Interviewer: The target is 2-amino-4-hydroxy-6-hydroxymethyldihydropteridine pyrophosphokinase from Ignavibacterium, an enzyme of folate synthesis, and the binder is a 64-residue minibinder.

Target sequence: MSHEQHTAFIGIGSNLGNRIENIRKAVNLINETEGIQLLAVSSVYESLPFGNHNQQNFYNAVIKIQTNLTPFKLFELLKKFELMLGRIHRAHWGPREIDLDILLFNNLILSDDVLTLPHKEMHLRDFVLLPLAEIDRKVIHPVYKLTADQLLNKIKDRTIISKIDEKILKEEKEIG

Starting binder: DEREERARRIIEIILSILEEYAADGGRLTPEEFRDFFDDIVRGNGDPDVMERALRAAEEQGLLR

Predicted starting complex, target first:
Amino acid sequence: MSHEQHTAFIGIGSNLGNRIENIRKAVNLINETEGIQLLAVSSVYESLPFGNHNQQNFYNAVIKIQTNLTPFKLFELLKKFELMLGRIHRAHWGPREIDLDILLFNNLILSDDVLTLPHKEMHLRDFVLLPLAEIDRKVIHPVYKLTADQLLNKIKDRTIISKIDEKILKEEKEIG
Amino acid sequence: DEREERARRIIEIILSILEEYAADGGRLTPEEFRDFFDDIVRGNGDPDVMERALRAAEEQGLLR
Repeated sequence: MSHEQHTAFIGIGSNLGNRIENIRKAVNLINETEGIQLLAVSSVYESLPFGNHNQQNFYNAVIKIQTNLTPFKLFELLKKFELMLGRIHRAHWGPREIDLDILLFNNLILSDDVLTLPHKEMHLRDFVLLPLAEIDRKVIHPVYKLTADQLLNKIKDRTIISKIDEKILKEEKEIG
Repeated sequence: DEREERARRIIEIILSILEEYAADGGRLTPEEFRDFFDDIVRGNGDPDVMERALRAAEEQGLLR
């Protein structure tokens, strides 16, 4: 176990099958991982898909975690969870049970062969920036030095069409 | 050289992901492998990396 704790934000998307349940399963897998603690979970937003417009709309959310994992180990773990949850790429930009992306990892700026941090397109995506701003109004994109709200105000081509009332985390209080 | 070193690193990362998946009892077919890892491999420009990764995964018993 690393003695150092890190803050990371993970983007979650689904546009195949039971989208809310796919997101719930992904969040549960992440939160059950030793060394990860879930700190915040956004609302779920519905957004238009890229490319092939004959797909279901995406459900999107962002979560904030605390983790002792390195960025690369977190990346590998999220890819494993995508496999476990049935992600199948039949065509580029086709429907997906789940996408899990690291958006931010502390203030790290990394450009690697398999992992780019901050996520290379998060600053262009309303379906990332809106839920991110919901759960952390003060977080700064380390390259642009702007908050999620400030970046969101720069987006001209909006894809979000609604906010879903169903919650990712069910109420934890039970009858005593 | 740098190109070969990048290819080896990409292959090692792919195998690490599959080893963790296999520890949970999972295996990909070759078609599923190509579809899933296309994004990781395509961004790095070497047309042989996918085939090398696929062969390495097969040799290690990580495919079905």

Where does the binder sit?

Designer: Its first two helices lie against a target helix and the loop around Asp112 to Val114. The site mixes hydrophobic residues, such as Phe75 and Leu83, with charged ones, such as Glu76 and Lys80. All structures and binding effects here are computed, and would take experiments to confirm. Each variant is compared with the template, the best design so far.

Interviewer: Do tyrosine 21 to histidine and isoleucine 40 to leucine make a better binder?

Designer: No, the prediction is a poorer one. On the first helix, Tyr21 touches the target's Leu83 and Met84, while histidine reaches only Leu83. On the second, Leu40 keeps isoleucine's contacts with the target's Phe75 and Val114. The smaller ring may be the cost, but the substitutions aren't separated.

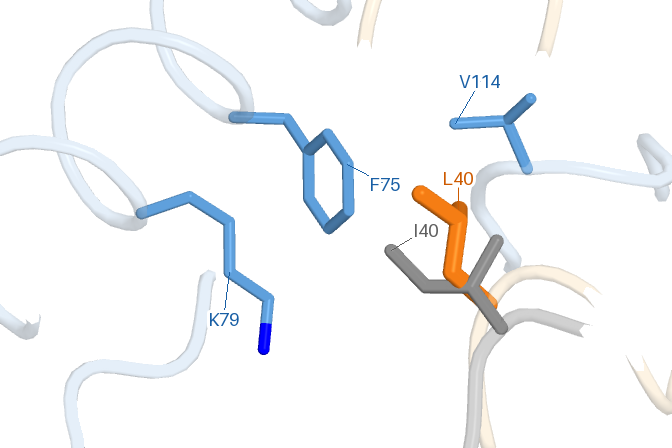
Isoleucine 40 to leucine near Phe75, Lys79 and Val114, with the old side chain gray, the new one orange and target residues blue. In every panel, a dashed line is a polar contact in that particular model; a bond that most other predictions lack is treated as absent in the text.

Interviewer: Is serine 16 to arginine favourable for binding?

Designer: Yes, it is predicted to be. Ser16, on the first helix, hydrogen-bonds to the target's Glu76. Arginine makes that a salt bridge, which apparently outweighs sitting near the target's positive Lys73. This variant becomes the template.

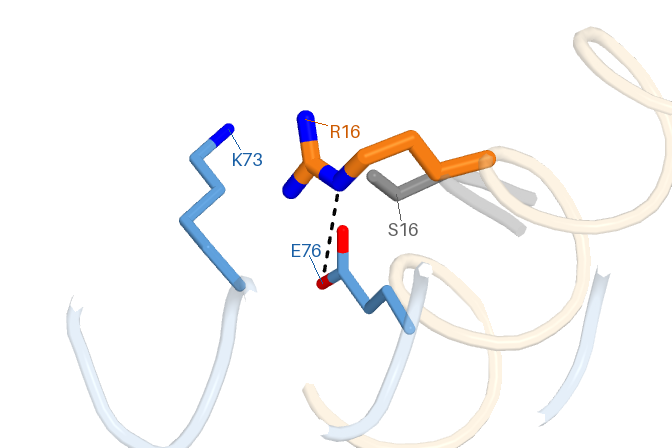
Serine 16 to arginine, beside the target's Lys73 and Glu76.

Interviewer: Would glutamate 32 to glutamine hold the target more firmly?

Designer: No, about as firmly, by the predictions. This second-helix glutamate rests against the target's Trp93, whereas glutamine only grazes its Ile88. Neither the charge nor that contact seems to matter much.

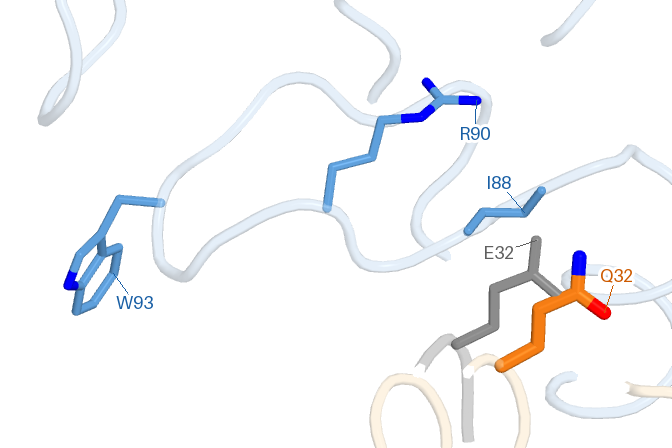
Glutamate 32 to glutamine, with the target's Ile88, Arg90 and Trp93.

Interviewer: Is the variant with arginine 6 to lysine and isoleucine 17 to tyrosine a better binder?

Designer: No, it is computed to be far poorer, and it docks differently. On the first helix, position 6 swaps a salt bridge with the target's Asp113 for one with Asp112. Position 17 leaves the target's Glu76 and Lys79 for Leu83 and Ile88. Tyrosine may not fit where isoleucine does, though either substitution could contribute.

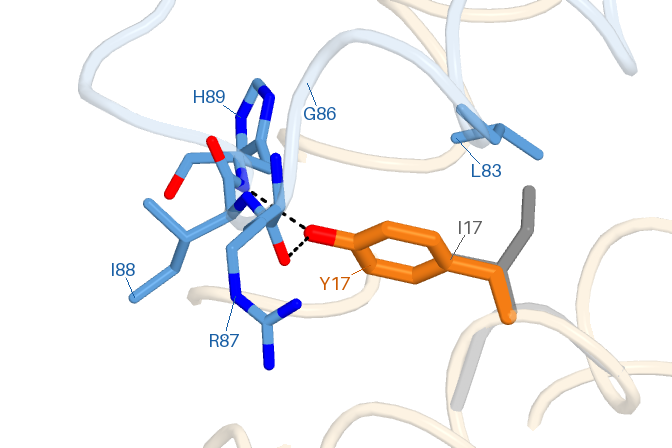
Isoleucine 17 to tyrosine near the target's Leu83 and Ile88, with the old binder laid onto the new pose.

Interviewer: Are isoleucine 13 to lysine and arginine 42 to tryptophan favourable together?

Designer: They come out neutral in the predictions. On the first helix, Ile13 touches the target's Glu76 and Val114; lysine keeps Val114, reaches Phe72 and pairs with Asp112, which the binder's Arg9 lets go. Loop position 42, previously without a stable partner, meets the target's Lys120. Gains and losses may cancel.

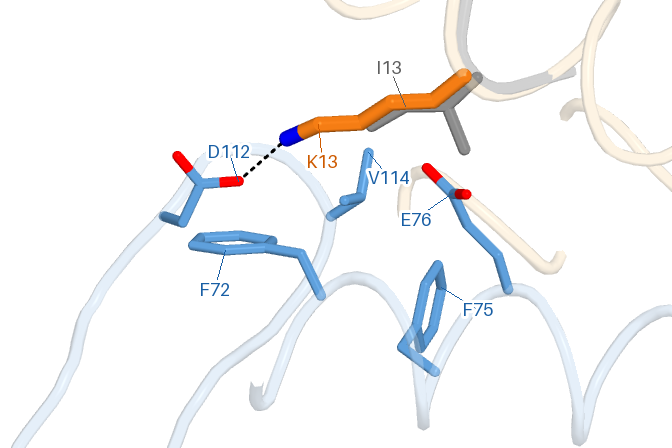
Isoleucine 13 to lysine, with the target's Phe72, Asp112 and Val114.

Interviewer: Would isoleucine 17 to histidine give a firmer hold?

Designer: No, the expected hold is far weaker. Isoleucine lies against the target's Glu76 and Lys79, probably along the hydrocarbon parts of their side chains, where a polar ring may fit badly. The variant can't be placed reliably, so its contacts are unknown.

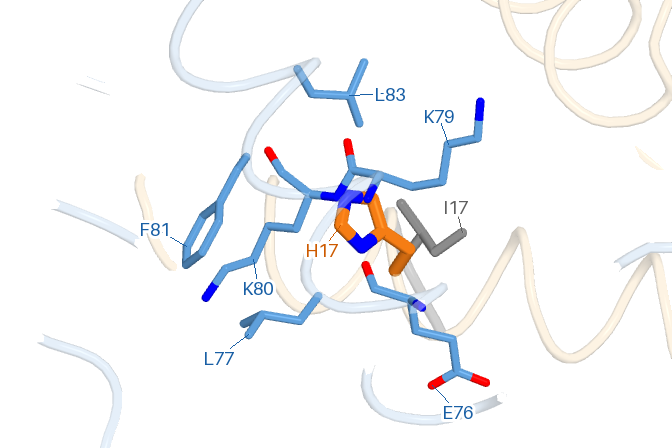
Isoleucine 17 to histidine, laid onto the earlier design's pose, near the target's Glu76 and Lys79.

Interviewer: Does glutamate 20 to arginine make a better binder?

Designer: No, the two are predicted to be on par. This first-helix position stays against the target's Lys80 and gains a salt bridge to Glu76. It also nears the target's Lys73, and that repulsion may offset the gain.

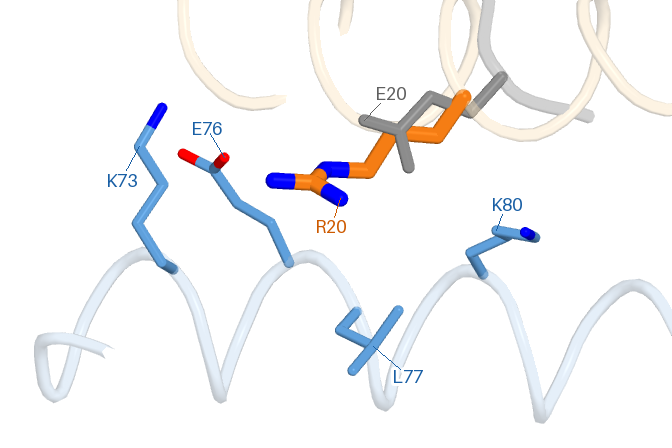
Glutamate 20 to arginine, with the target's Lys73, Glu76 and Lys80.

Interviewer: Is it favourable to change glutamate 19 to arginine and aspartate 24 to glutamate?

Designer: Yes, the predictions favour this first-helix pair. Asp24 only skims the target's Lys80 and Met84, while glutamate, one carbon longer, forms a salt bridge with the first and rests on the second. Position 19 has no lasting contact either way. Reach is a plausible reason, but the altered overall charge could also help. Both substitutions enter the template.

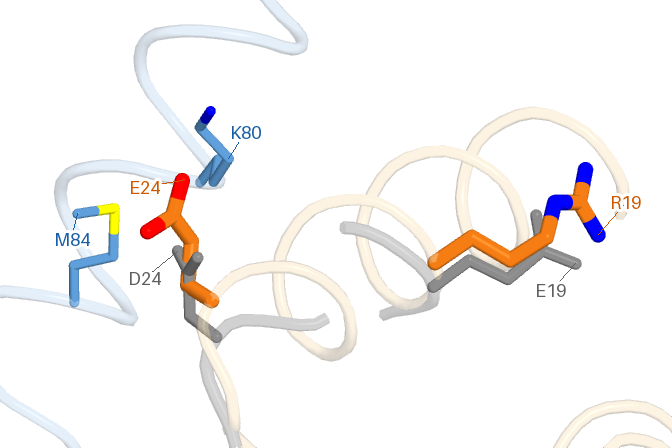
Aspartate 24 to glutamate and glutamate 19 to arginine, with the target's Lys80 and Met84.

Interviewer: With isoleucine 17 to tryptophan, would the binder hold on more firmly?

Designer: No, much less firmly, as modelled. The binder takes another pose, with position 17 on the target's Leu83 instead of Glu76 and Lys79. Every ring tried here goes with a large loss, suggesting a space suited to a compact aliphatic side chain.

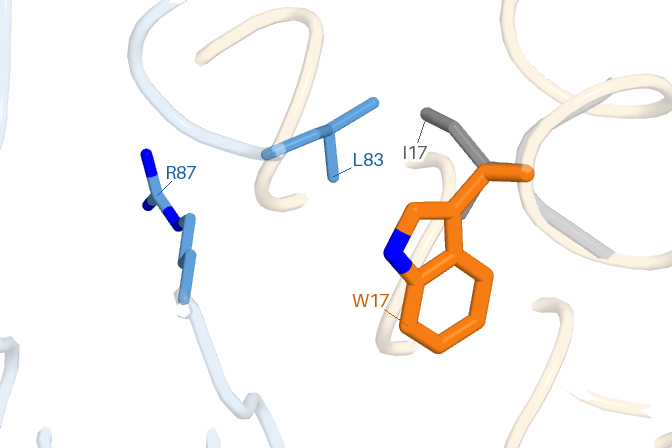
Isoleucine 17 to tryptophan near the target's Leu83 and Arg87, with the old binder laid onto the new pose.

Interviewer: Is the isoleucine 13 to aspartate variant a better binder?

Designer: No, it is predicted to be far poorer. A hydrophobic contact with the target's Val114 gives way to a negative charge near its Glu76. The lysine variant probably copes because its long chain still touches Val114 and its charge suits the acidic neighbours. Aspartate offers neither.

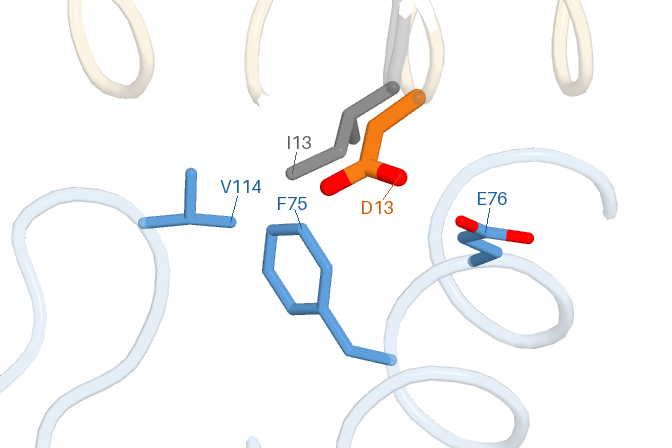
Isoleucine 13 to aspartate, with the target's Phe75, Glu76 and Val114.

Interviewer: Are aspartate 35 to glutamine and isoleucine 40 to tyrosine favourable?

Designer: No, they are computed to be strongly unfavourable. Position 35, on the second helix, has no regular partner before or after. Tyr40 still meets the target's Phe75 and Val114, but the binder shifts, and contacts elsewhere with the target's Asp113, Lys80 and Glu82 are lost. Tyrosine's bulk is the likelier cause, though it isn't tested alone.

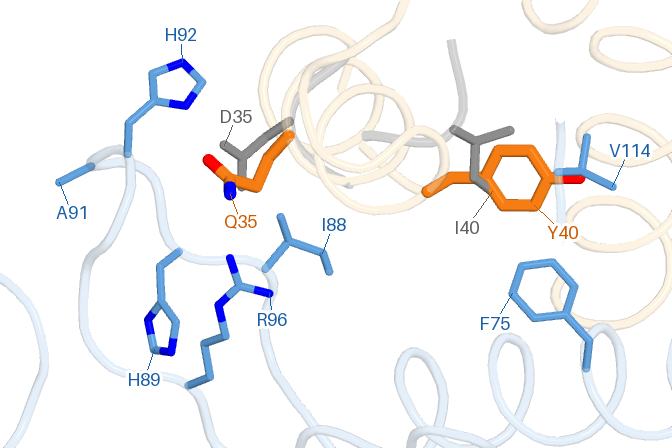
Isoleucine 40 to tyrosine and aspartate 35 to glutamine, with target residues including Phe75 and Val114.

Interviewer: Would phenylalanine 36 to glutamine tighten the hold?

Designer: No, the predicted hold is much looser. From the second helix, the ring spans the target's Lys79, Glu82 and Leu83. Glutamine retains only Leu83, so a broad nonpolar surface appears important here.

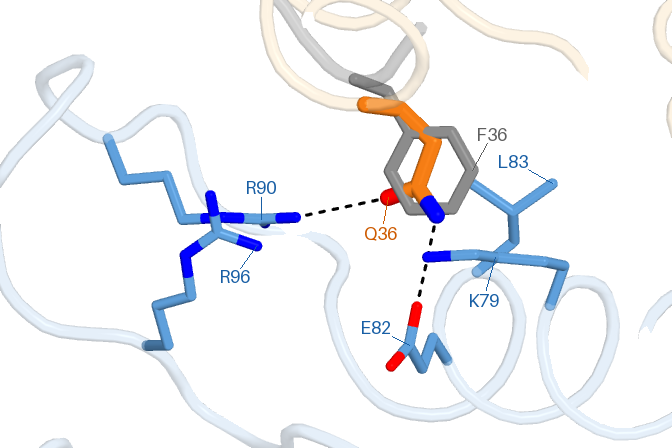
Phenylalanine 36 to glutamine, with the target's Lys79, Glu82 and Leu83.

Interviewer: Does glutamate 31 to aspartate improve on the template?

Designer: No, they are level in the predictions. Neither side chain consistently reaches the target from this second-helix position, and the charge is unchanged.

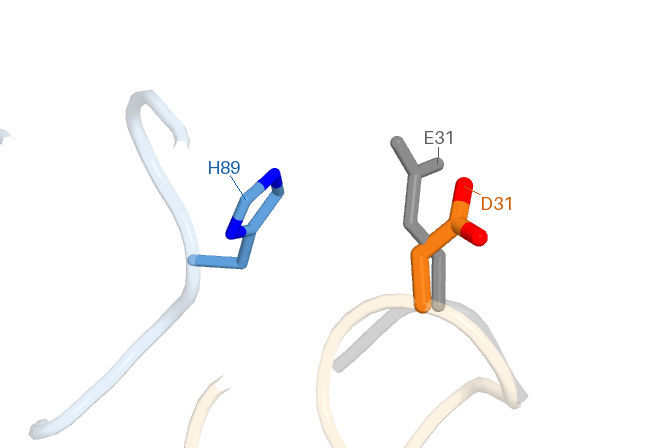
Glutamate 31 to aspartate, with the target's His89.

Interviewer: Is glutamate 20 to lysine a favourable change?

Designer: It is computed to be neither helpful nor harmful. Lysine loses the salt bridge to the target's Lys80 but still leans on that residue, and also touches Glu76. Glutamate, arginine and lysine fare alike, so the sign of the charge seems unimportant here.

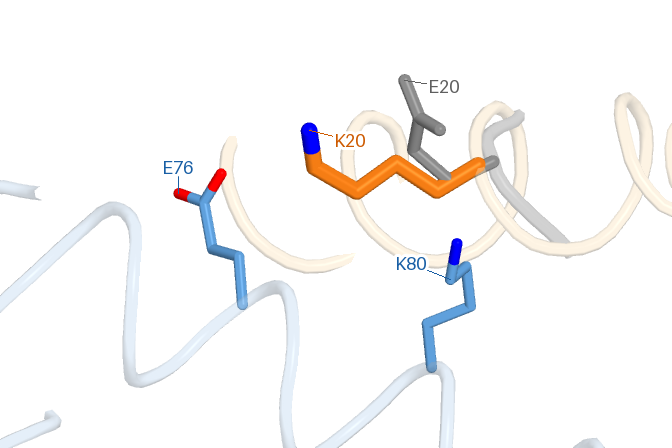
Glutamate 20 to lysine, beside the target's Glu76 and Lys80.

Interviewer: Would tyrosine 21 to glutamate with aspartate 35 to asparagine grip more firmly?

Designer: No, less firmly, according to the predictions. Glu21 keeps the target's Leu83 and replaces a hydrogen bond to Arg87 with a salt bridge, but loses Met84. The binder's Glu24 also loses its bridge to the target's Lys80, while position 35 stays unengaged. The new charge pair may not make up for the ring, although the substitutions can't be judged apart.

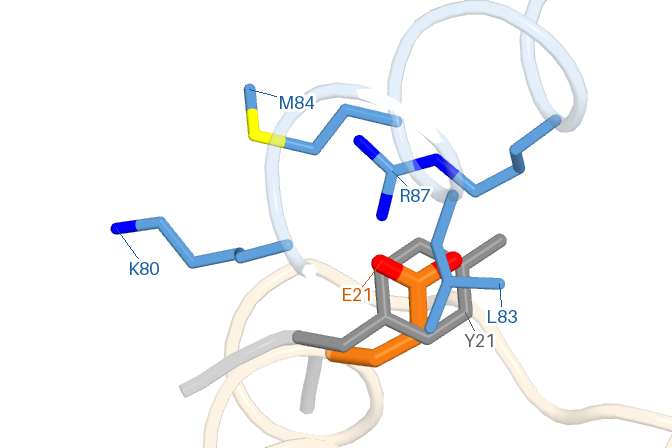
Tyrosine 21 to glutamate, with the target's Leu83, Met84 and Arg87.

Interviewer: Does leucine 28 to tyrosine give a better binder?

Designer: No, a far poorer one is predicted. Leu28, in the loop between the first two helices, touches the target's Leu83. With tyrosine, no dependable arrangement emerges. Crowding is possible, but there are no contacts to show it.

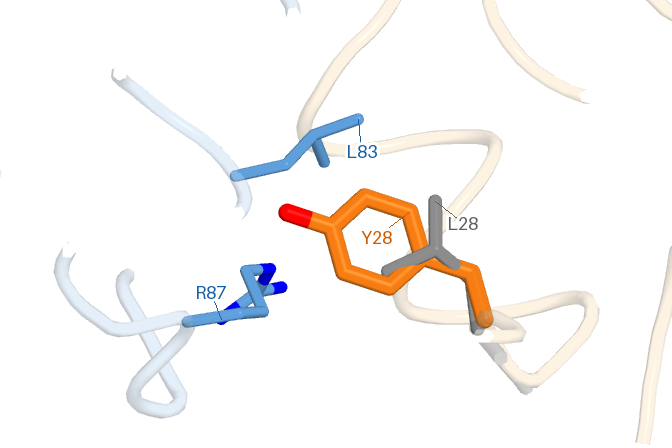
Leucine 28 to tyrosine, with the target's Leu83 and Arg87.

Interviewer: Is changing arginine 16 to serine favourable?

Designer: No, the computed effect is unfavourable. The salt bridge with the target's Glu76 reverts to a hydrogen bond, which supports the idea that the charge pair still helps in this template. Arg16 stays.

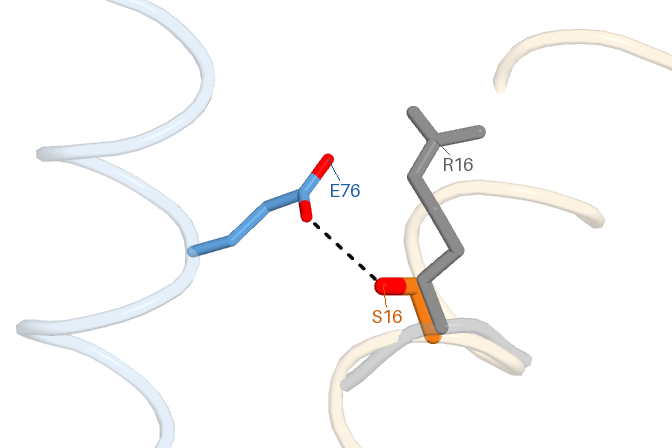
Arginine 16 to serine, beside the target's Glu76.

Interviewer: Would aspartate 39 to tyrosine hold the target more firmly?

Designer: Yes, more firmly, as modelled. Asp39, on the second helix, has no stable contact. Tyrosine lies against the target's Lys79, Glu82, Arg87 and His89 and hydrogen-bonds to all but the histidine, so a ring with a polar tip seems to suit this patch. The binder shifts, losing some contacts, including that of its Leu28, while its Arg42 reaches the backbone of the target's Asp112. This becomes the template.

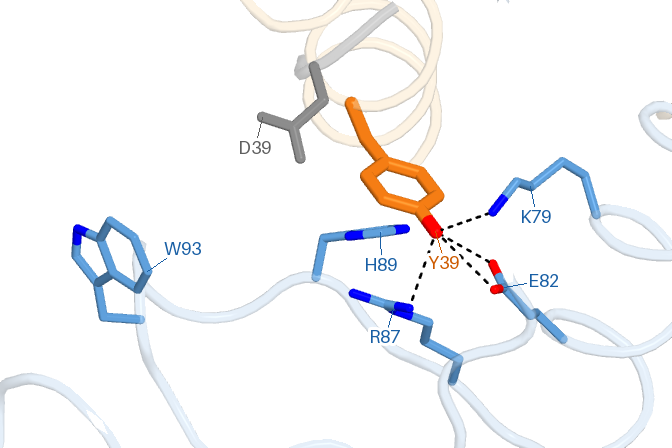
Aspartate 39 to tyrosine, with the target's Lys79, Glu82, Arg87 and His89.

Interviewer: Do tyrosine 21 to asparagine and arginine 42 to alanine make a better binder?

Designer: No, it is expected to be poorer. Asn21 keeps the target's Leu83 but loses Met84. Arg42 hydrogen-bonds to the target's Thr116 and the backbone of Asp112 and Asp113, and lies along Val114 and Leu115; alanine keeps none of that. Either loss could explain the result.

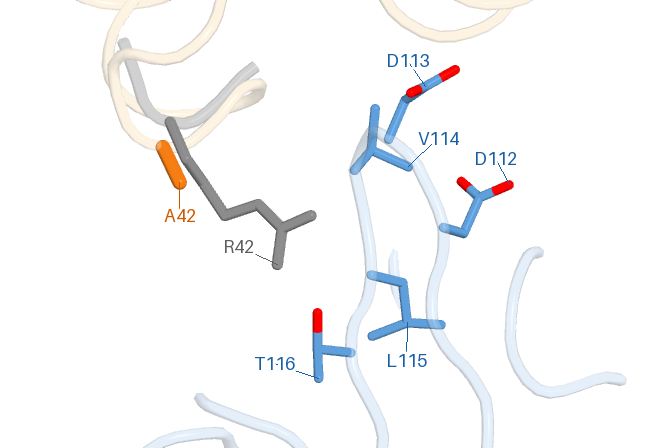
Arginine 42 to alanine, with the target's loop from Asp112 to Thr116.

Interviewer: Which design is best overall?

Designer: The one combining serine 16 to arginine, glutamate 19 to arginine, aspartate 24 to glutamate and aspartate 39 to tyrosine. It is predicted to bind far better than the start, and its interface is modelled with confidence.

Final binder: DEREERARRIIEIILRILREYAAEGGRLTPEEFRDFFDYIVRGNGDPDVMERALRAAEEQGLLR

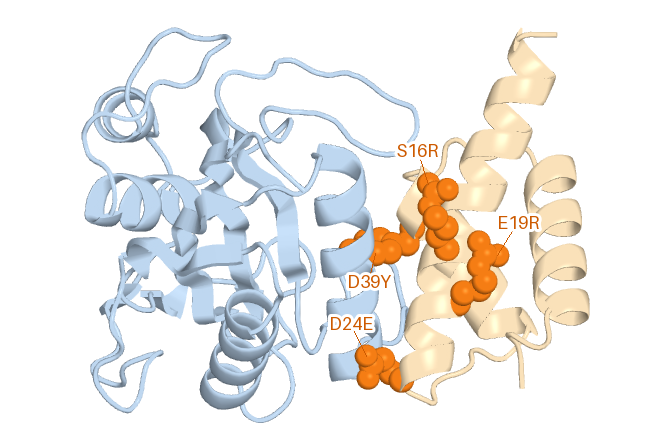
The final complex, with the target pale blue, the binder pale orange and side chains that differ from the start as orange spheres.

Interviewer: What does this target want from a binder?

Designer: The predictions favour a hydrophobic centre on the binder: compact Ile17 against the target helix, aromatic Phe36 on the target's Leu83, and Ile40 on its Phe75 and Val114. Tyr21 covers the target's Leu83 and Met84, and every variant replacing it loses Met84 and fares worse. The evidence at binder positions 21 and 40 comes only from paired substitutions.

Around that centre, they favour side chains long enough to reach polar partners: Arg16 for the target's Glu76, Tyr39 for its Lys79, Glu82 and Arg87, and probably Glu24 for its Lys80 and Arg42 for its Asp112 loop. Binder positions 20, 31 and 32 tolerate the changes tried, and an added salt bridge doesn't always help.

On the binder, the predictions argue against rings at 17, tyrosine at 28 and probably at 40, aspartate at 13, and trading the aromatic rings at 36 and probably 21 for smaller polar side chains.